# Fitting a helical minibinder to a MerR family regulator

A protein surface that mixes charged, polar and greasy side chains poses an awkward chemical problem. A partner must shield the nonpolar patches from water while replacing the hydrogen bonds that polar groups lose on burial. Here the surface belongs to a bacterial MerR family transcriptional regulator, and the partner is a 74-residue minibinder. All structures and binding effects below come from computation, not measurement.

Target sequence: MVYTVGEMAKLLGVAASTLRYYDKEGLLPFVERSSGGIRMFRESDIEWLQVISCMKKAGMSIKDIRQYIEMALQGDDTIDLRLAMFRRQQEVLKQQMAELQHTMEMVDYKCWYYETAKEAGTVDAPQKMELAEVPERFRKIRQELRTAPGTAATI

Starting binder: GLSPATRRQLEAIGRGFLRARAALAAAGNDDPDDRAQVTLQFYNRAEDVFQRLPESEREGWNDWVERFMDAAER

Predicted complex (target, then binder):
Amino acid sequence: MVYTVGEMAKLLGVAASTLRYYDKEGLLPFVERSSGGIRMFRESDIEWLQVISCMKKAGMSIKDIRQYIEMALQGDDTIDLRLAMFRRQQEVLKQQMAELQHTMEMVDYKCWYYETAKEAGTVDAPQKMELAEVPERFRKIRQELRTAPGTAATI
Amino acid sequence: GLSPATRRQLEAIGRGFLRARAALAAAGNDDPDDRAQVTLQFYNRAEDVFQRLPESEREGWNDWVERFMDAAER
Repeated sequence: MVYTVGEMAKLLGVAASTLRYYDKEGLLPFVERSSGGIRMFRESDIEWLQVISCMKKAGMSIKDIRQYIEMALQGDDTIDLRLAMFRRQQEVLKQQMAELQHTMEMVDYKCWYYETAKEAGTVDAPQKMELAEVPERFRKIRQELRTAPGTAATI
Repeated sequence: GLSPATRRQLEAIGRGFLRARAALAAAGNDDPDDRAQVTLQFYNRAEDVFQRLPESEREGWNDWVERFMDAAER
């Protein structure tokens, strides 16, 4: 079974312009061309395209994705290099997850802050709480958000 | 066609792309791989919009993206 770019995009549920961009950037060396130069996608290309999409969503650079494809086409001799590439990206994602987790903790604190204010009818209630009165999980974030010289600037 | 909400999302994504392109230019960076990377990020974000579109808007999405990229390359 042979698919055009548009048919493959429809099969995968992705935009055709995305696949044309992959082709333009040399990410599809495994895709055959007809004698007229038309890309001929096969079902065996689906896995390659899904891996490219995963690497893209994982934040890997286009240079890394191109390099990965070249290494994968070389076979087992490049397994260690491919592992190293994903280990580096794993570390990048761990750092991004830590930053996002910190952001979620700050938002969770604000939800608690305004839930407390809503119950009391005033922002003075959570604003004037001593640290010991603040739920333990929010104490670090509360200290981080308070500015010297003014606690009133905490919003 | 595109709903007004979808158009606004794509326009915001387009502005992000133009800002990233301008940052490369301001730094004197004409590395083709860095330019391709900025374009890849545009497609990442635009694809997220595409995935949530009803079928009736997908042709409009493709048309908008093509016109945007053509204009941005001038």

The starting binder has no reliably predicted position on the target. Every change is made in the binder, and each design is built from, and compared with, the best design so far.

## Design 1: Asp33Leu + Gln51Asn

Two changes in helix 2 replace an acid with a hydrophobic side chain and shorten an amide. Neither original residue has a known contact. The result is a predicted loss. The binder still has no dependable placement, and the two effects cannot be separated.

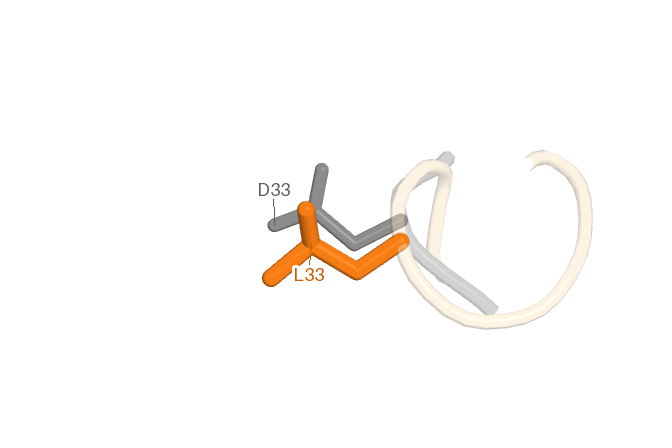
Asp33Leu, with the old binder overlaid on the new pose and no target residue near enough to draw; close-ups show old side chains in gray, new ones in orange and target residues in blue. These views use one predicted model apiece and draw its polar contacts as dashes; only those that persist from model to model count as bonds in the text.

## Design 2: Asp33Trp

The same aspartate, without an assigned partner, becomes a large aromatic residue. The calculation disfavors this design. Tryptophan offers a broad packing surface, but no credible complex emerges to show where it would go.

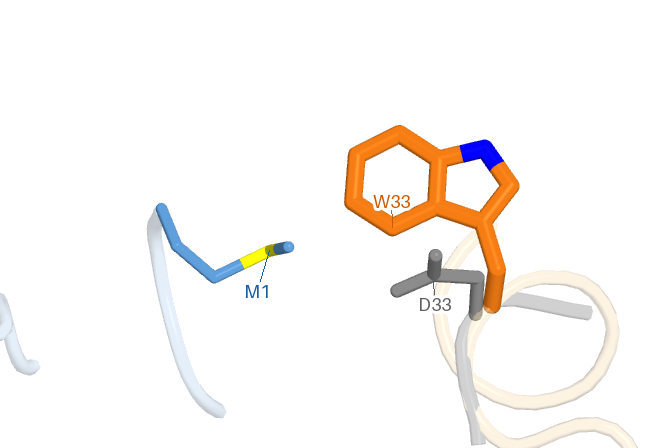
Asp33Trp near target Met1, with the old binder overlaid on the new pose.

## Design 3: Asp33Ile

Asp33 now gives way to isoleucine, which is nonpolar and branched close to the backbone. This design is inferior by the score. Docking remains uncertain, so contacts offer no explanation.

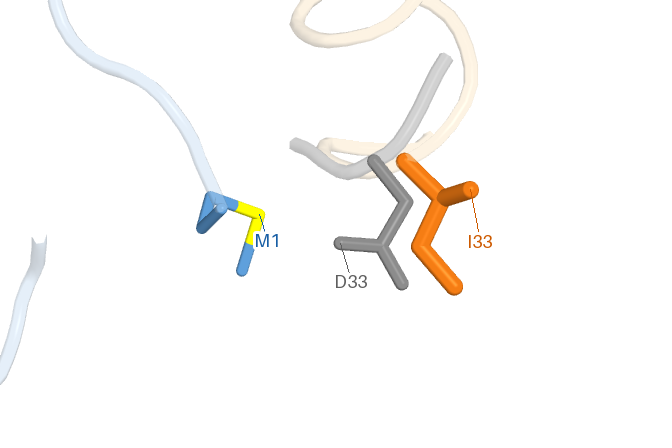
Asp33Ile and target Met1, with the old binder superimposed on the new pose.

## Design 4: Asp33Tyr + Tyr43Asp

An acid and an aromatic ring trade places along helix 2, where neither has an established contact. A predicted loss follows. The composition is unchanged, but the rearranged side chains still define no interface.

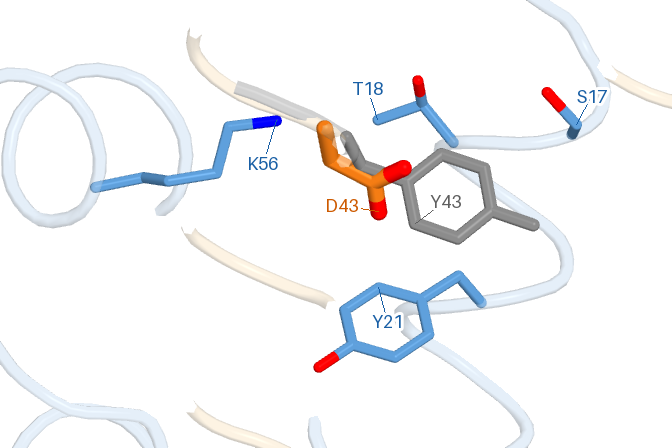
Tyr43Asp with target Ser17, Thr18, Tyr21 and Lys56.

## Design 5: Asp33Leu

Leucine replaces the unpartnered Asp33, this time with Gln51 retained. The design is disfavored by the calculation and remains unplaced. The leucine is therefore unhelpful in the starting binder even without the accompanying asparagine.

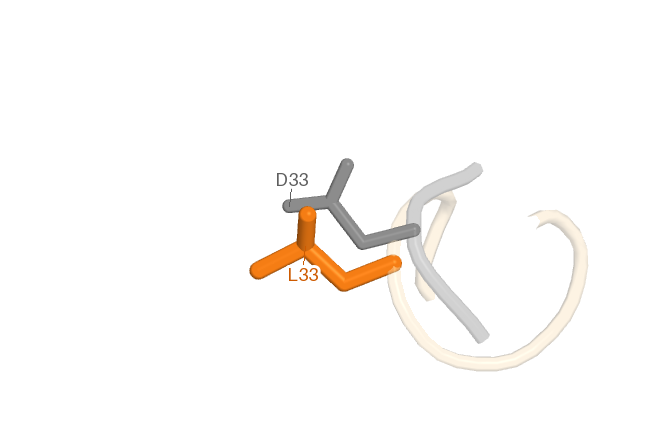
Asp33Leu, with the old binder overlaid on the new pose and no target residue within drawing range.

## Design 6: Glu47Met

Farther along helix 2, Glu47, also without known contacts, becomes methionine, which has a similar reach but no charge. By the score, this is inferior to the starting binder. No trustworthy complex is available to explain why.

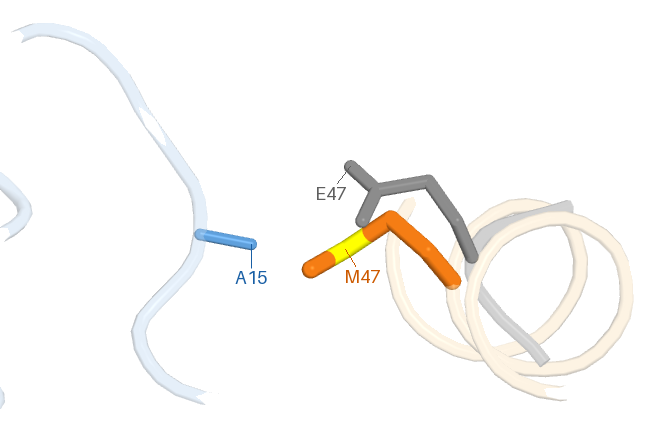
Glu47Met beside target Ala15, with the old binder overlaid on the new pose.

## Design 7: Glu47Lys

Lysine reverses the charge of the same glutamate. The outcome is a predicted loss, with the binder's position still unresolved. The starting sequence remains the best design so far.

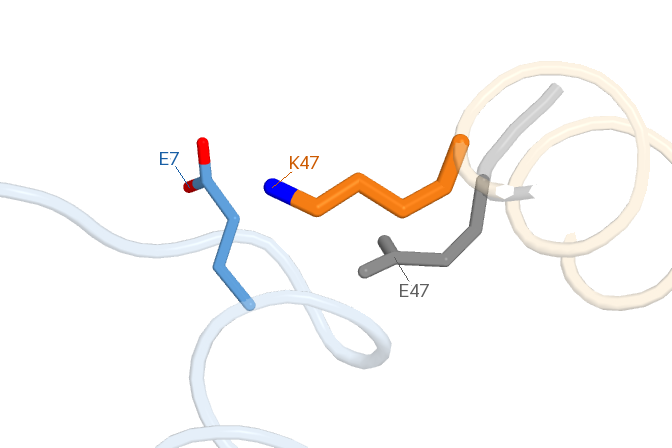
Glu47Lys and target Glu7, with the old binder superimposed on the new pose.

## Design 8: Leu40Trp

Leu40, in the middle of helix 2 and with no assignable contact, becomes tryptophan. This brings a predicted gain and a well-defined complex.

Trp40 packs against the target's Tyr21, Tyr22, Leu27, Lys56, Ile62 and Ile65. It donates a hydrogen bond to the backbone of target Met60, while its own backbone bonds to Tyr21. The broad ring probably fills this largely hydrophobic pocket better than leucine can, anchoring the helix. Leu40Trp is carried forward.

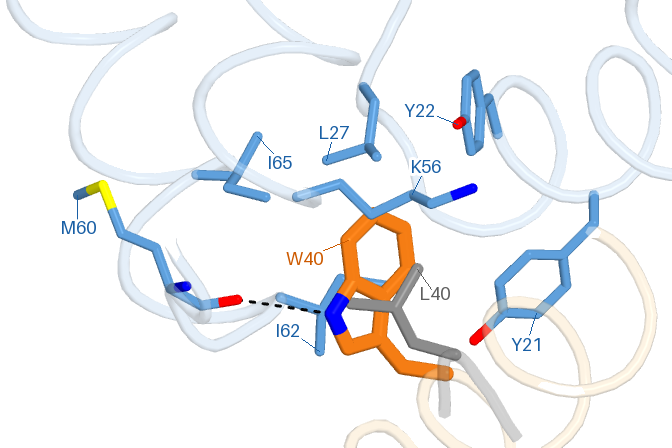
Leu40Trp among target Tyr21, Tyr22, Leu27, Lys56, Met60, Ile62 and Ile65.

## Design 9: Glu47Lys

The charge reversal is now made in the Trp40 binder. Here Glu47 lies against target Val14 and hydrogen-bonds to Thr18 and the backbone of Ala15. The predicted loss is large, and the binder no longer has a reliable placement.

A carboxylate accepts hydrogen bonds from hydroxyls and backbone NH groups, whereas lysine's ammonium group can only donate. The site probably needs an acceptor, which methionine also supplies poorly.

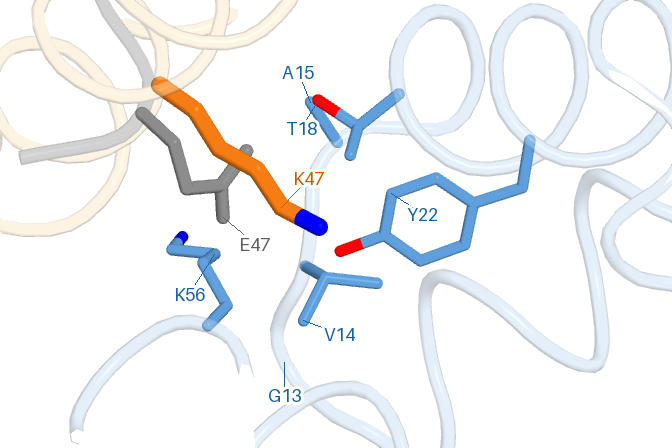
Glu47Lys overlaid on the earlier pose, near target Val14, Ala15 and Thr18.

## Design 10: Asp33Trp + Trp40Phe

Asp33 forms salt bridges with target Lys63 and Arg66, while Trp40 occupies the pocket beside Tyr21 and bonds to the Met60 backbone. Changing both is favored by the calculation, and the pair is kept.

Trp33 lies against target Ile62, Lys63 and Arg66, trading salt bridges for packing that may include cation–π attraction. Phe40 retains target Tyr21, Lys56, Ile62 and Ile65, along with its backbone bond to Tyr21. It adds Ser61 but gives up Tyr22, Leu27 and the Met60 bond. Elsewhere, binder Gln37 reaches target Ile62, and binder Trp61 loses its packing on Ala15.

Neither change can claim the gain alone. Asp33Trp was disfavored in the starting binder, so its value may depend on an anchored helix.

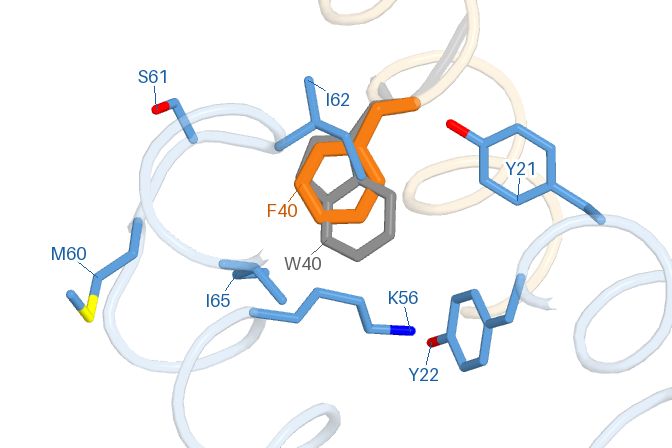
Trp40Phe with target Tyr21, Tyr22, Lys56, Met60, Ser61, Ile62 and Ile65.

## Design 11: Phe40Met

Flexible methionine replaces the ring nestled among target Tyr21, Lys56, Ser61, Ile62 and Ile65. The calculation strongly disfavors it, and the docking becomes uncertain. Hydrophobicity alone seems insufficient: both methionine and the original leucine leave the binder unplaced, whereas both rigid aromatics give a defined complex.

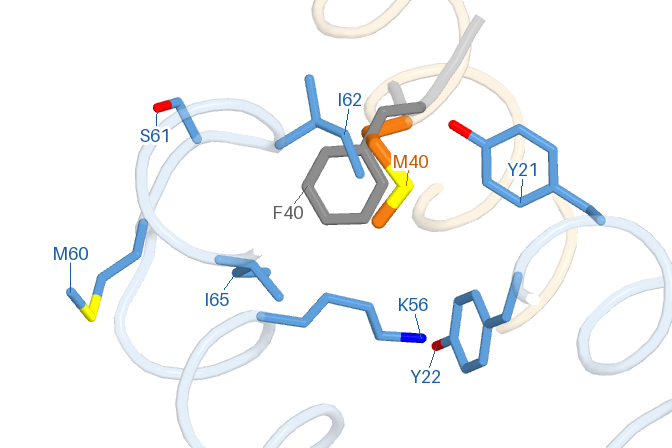
Phe40Met overlaid on the earlier pose, among target Tyr21, Lys56, Ile62 and Ile65.

## Design 12: Phe50Ile

Phe50, late in helix 2, covers target Val14 and Ala15. With isoleucine there, the design is inferior by the score.

Ile50 makes no consistent contact, probably because it cannot reach as far. Other contacts rearrange: binder Ala36, Phe40 and Tyr43 gain interactions with target Tyr21, Tyr22 and Ser17, respectively. However, Gln37 leaves target Ile62, and the hydrogen bonds from Phe40 to Tyr21 and from Glu47 to Ala15 disappear.

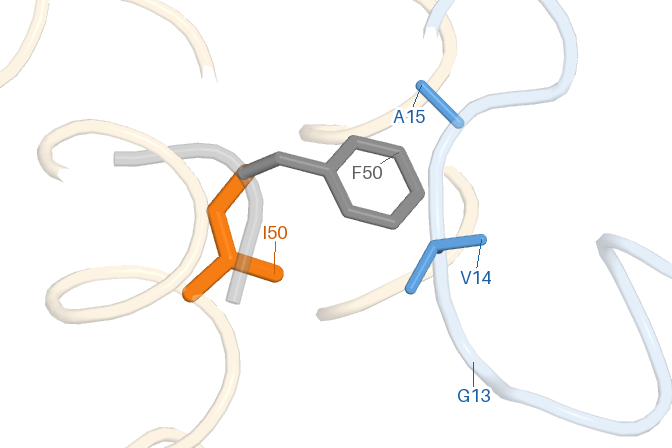
Phe50Ile beside target Gly13, Val14 and Ala15.

## Design 13: Phe40Thr + Asn44Lys

Phe40 fills the pocket beside target Tyr21, and Asn44, one helical turn away, rests against target Lys56. Replacing them with threonine and lysine causes a large predicted loss, leaving no dependable complex. Threonine probably underfills the pocket, and the new lysine may repel Lys56, though their contributions cannot be separated.

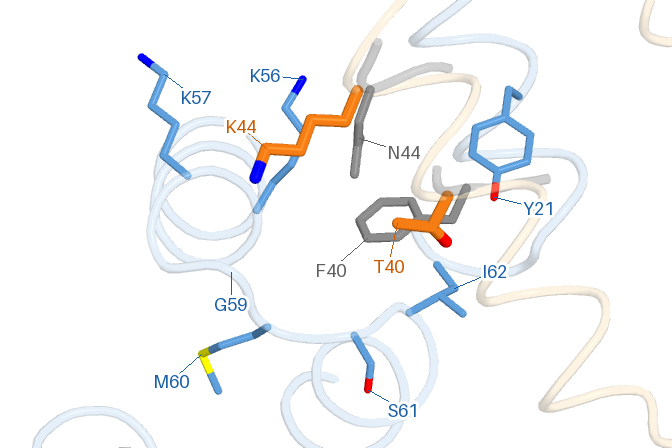
Phe40Thr + Asn44Lys overlaid on the earlier pose, near target Tyr21, Lys56 and Ile62.

## Design 14: Val65Asn

In helix 3, Val65 packs against target Ser17. Its replacement by a polar amide is disfavored by the calculation.

Asn65 only grazes the serine. Binder Tyr43 gains hydrogen bonds to Ser17 and contact with Thr18, but Gln37 loses target Ile62, and Glu47 loses both Val14 and its bond to Ala15. Asparagine is a poor helix former and may disturb how the helices sit.

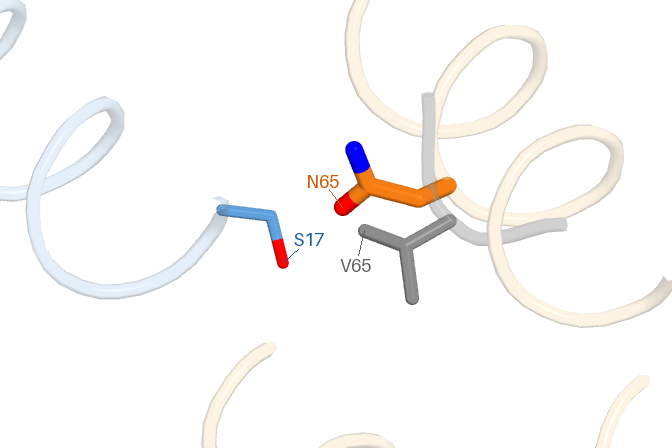
Val65Asn next to target Ser17.

## Design 15: Thr39Val + Tyr43Gly

Thr39 and Tyr43 of helix 2 both lean on target Tyr21. One change swaps a hydroxyl for a methyl, and the other removes a side chain entirely. The design is far inferior by the score, and its placement is unresolved. Glycine plausibly costs both packing and helix stability, but the valine may contribute too.

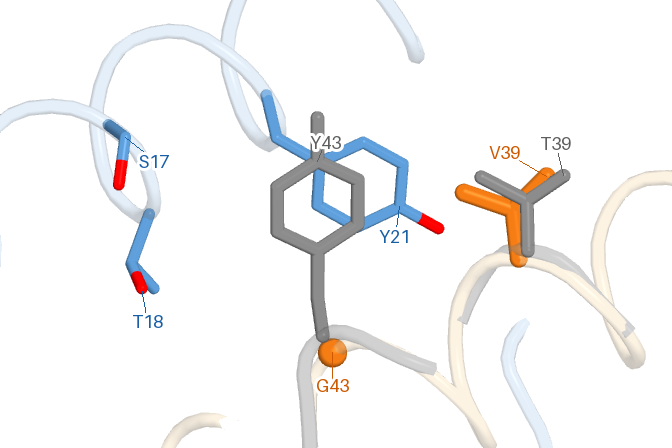
Thr39Val + Tyr43Gly overlaid on the earlier pose, with target Ser17, Thr18 and Tyr21.

## Design 16: Thr39Ala + Asn62Asp

Thr39 touches target Tyr21, while Asn62 in helix 3 packs on target Ser17 and hydrogen-bonds to its side chain and backbone. Changing both produces a large predicted loss, with no reliable docking. Aspartate lacks asparagine's donor group and is costlier to bury, and alanine offers less surface to Tyr21. Either could be responsible.

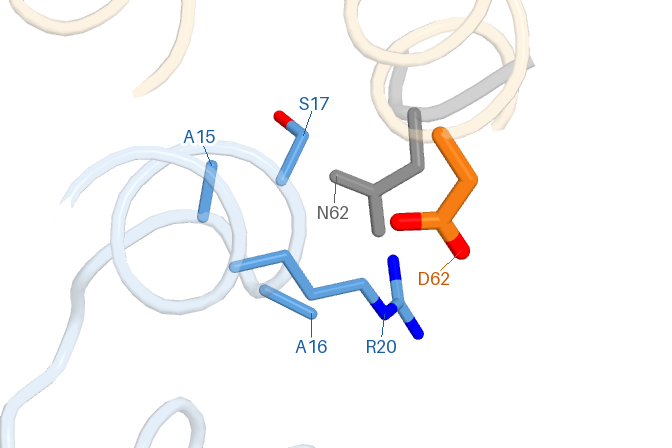
Thr39Ala + Asn62Asp overlaid on the earlier pose, showing position 62 near target Ala15, Ala16, Ser17 and Arg20.

## Design 17: Trp61Tyr

The binder's Trp61, in helix 3, only brushes target Ala15 and Ser17. Tyrosine in its place yields a predicted gain and is kept. Tyr61 packs against Ala15, suggesting that the smaller ring settles more readily against this part of the surface.

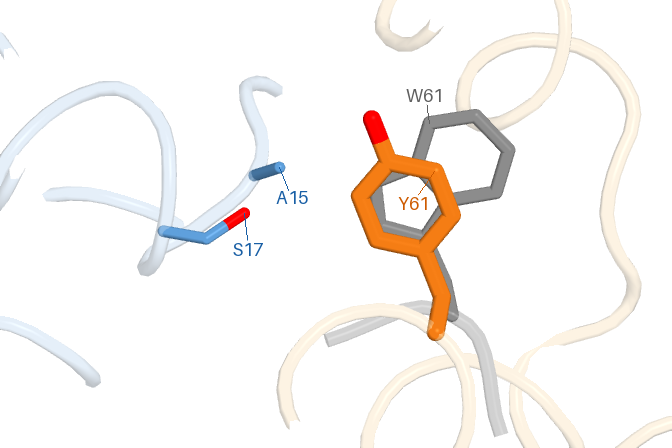
Trp61Tyr beside target Ala15 and Ser17.

## The resulting binder

Design 17 is the best overall. It differs from the start by Asp33Trp + Leu40Phe + Trp61Tyr, is far superior by the score, and has a confidently predicted interface.

Final sequence: GLSPATRRQLEAIGRGFLRARAALAAAGNDDPWDRAQVTFQFYNRAEDVFQRLPESEREGYNDWVERFMDAAER

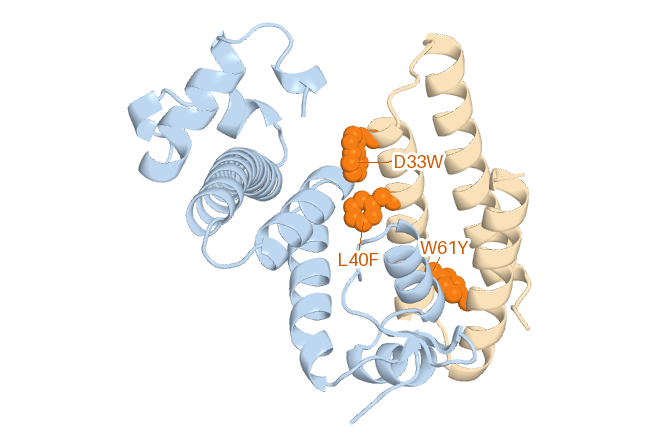
The final complex, with the target in pale blue, the binder in pale orange and side chains that differ from the start as orange spheres.

## What this target wants from a binder

The predictions favor an aromatic anchor at binder position 40, in the pocket formed by target Tyr21, Lys56, Ile62 and Ile65. Binder Thr39, Tyr43 and Asn44 surround this anchor. At one end of helix 2, Trp33 covers target Ile62, Lys63 and Arg66, although its benefit is seen only together with Phe40. Toward the other end, the calculation favors an acceptor, Glu47, for target Ala15 and Thr18, and a long-reaching ring, Phe50, over Val14 and Ala15.

On helix 3, the predictions favor tyrosine over tryptophan at 61 and valine over asparagine at 65, while Asn62 hydrogen-bonds to target Ser17. The final model also has binder Gln37 and Gln51 bonding to the backbones of target Ile62 and Gly13, and binder Glu66 and Glu73 forming salt bridges with target Arg20 and Lys24. None of these last contacts is tested in isolation.

The calculations argue against nonaromatic residues at 40, a positive charge at 47 and a shorter, branched side chain at 50. Paired changes also caution against stripping side chains from around target Tyr21, placing lysine at 44 or introducing an acid at 62. Added hydrophobic surface at the edge is favored only once the central anchor is in place.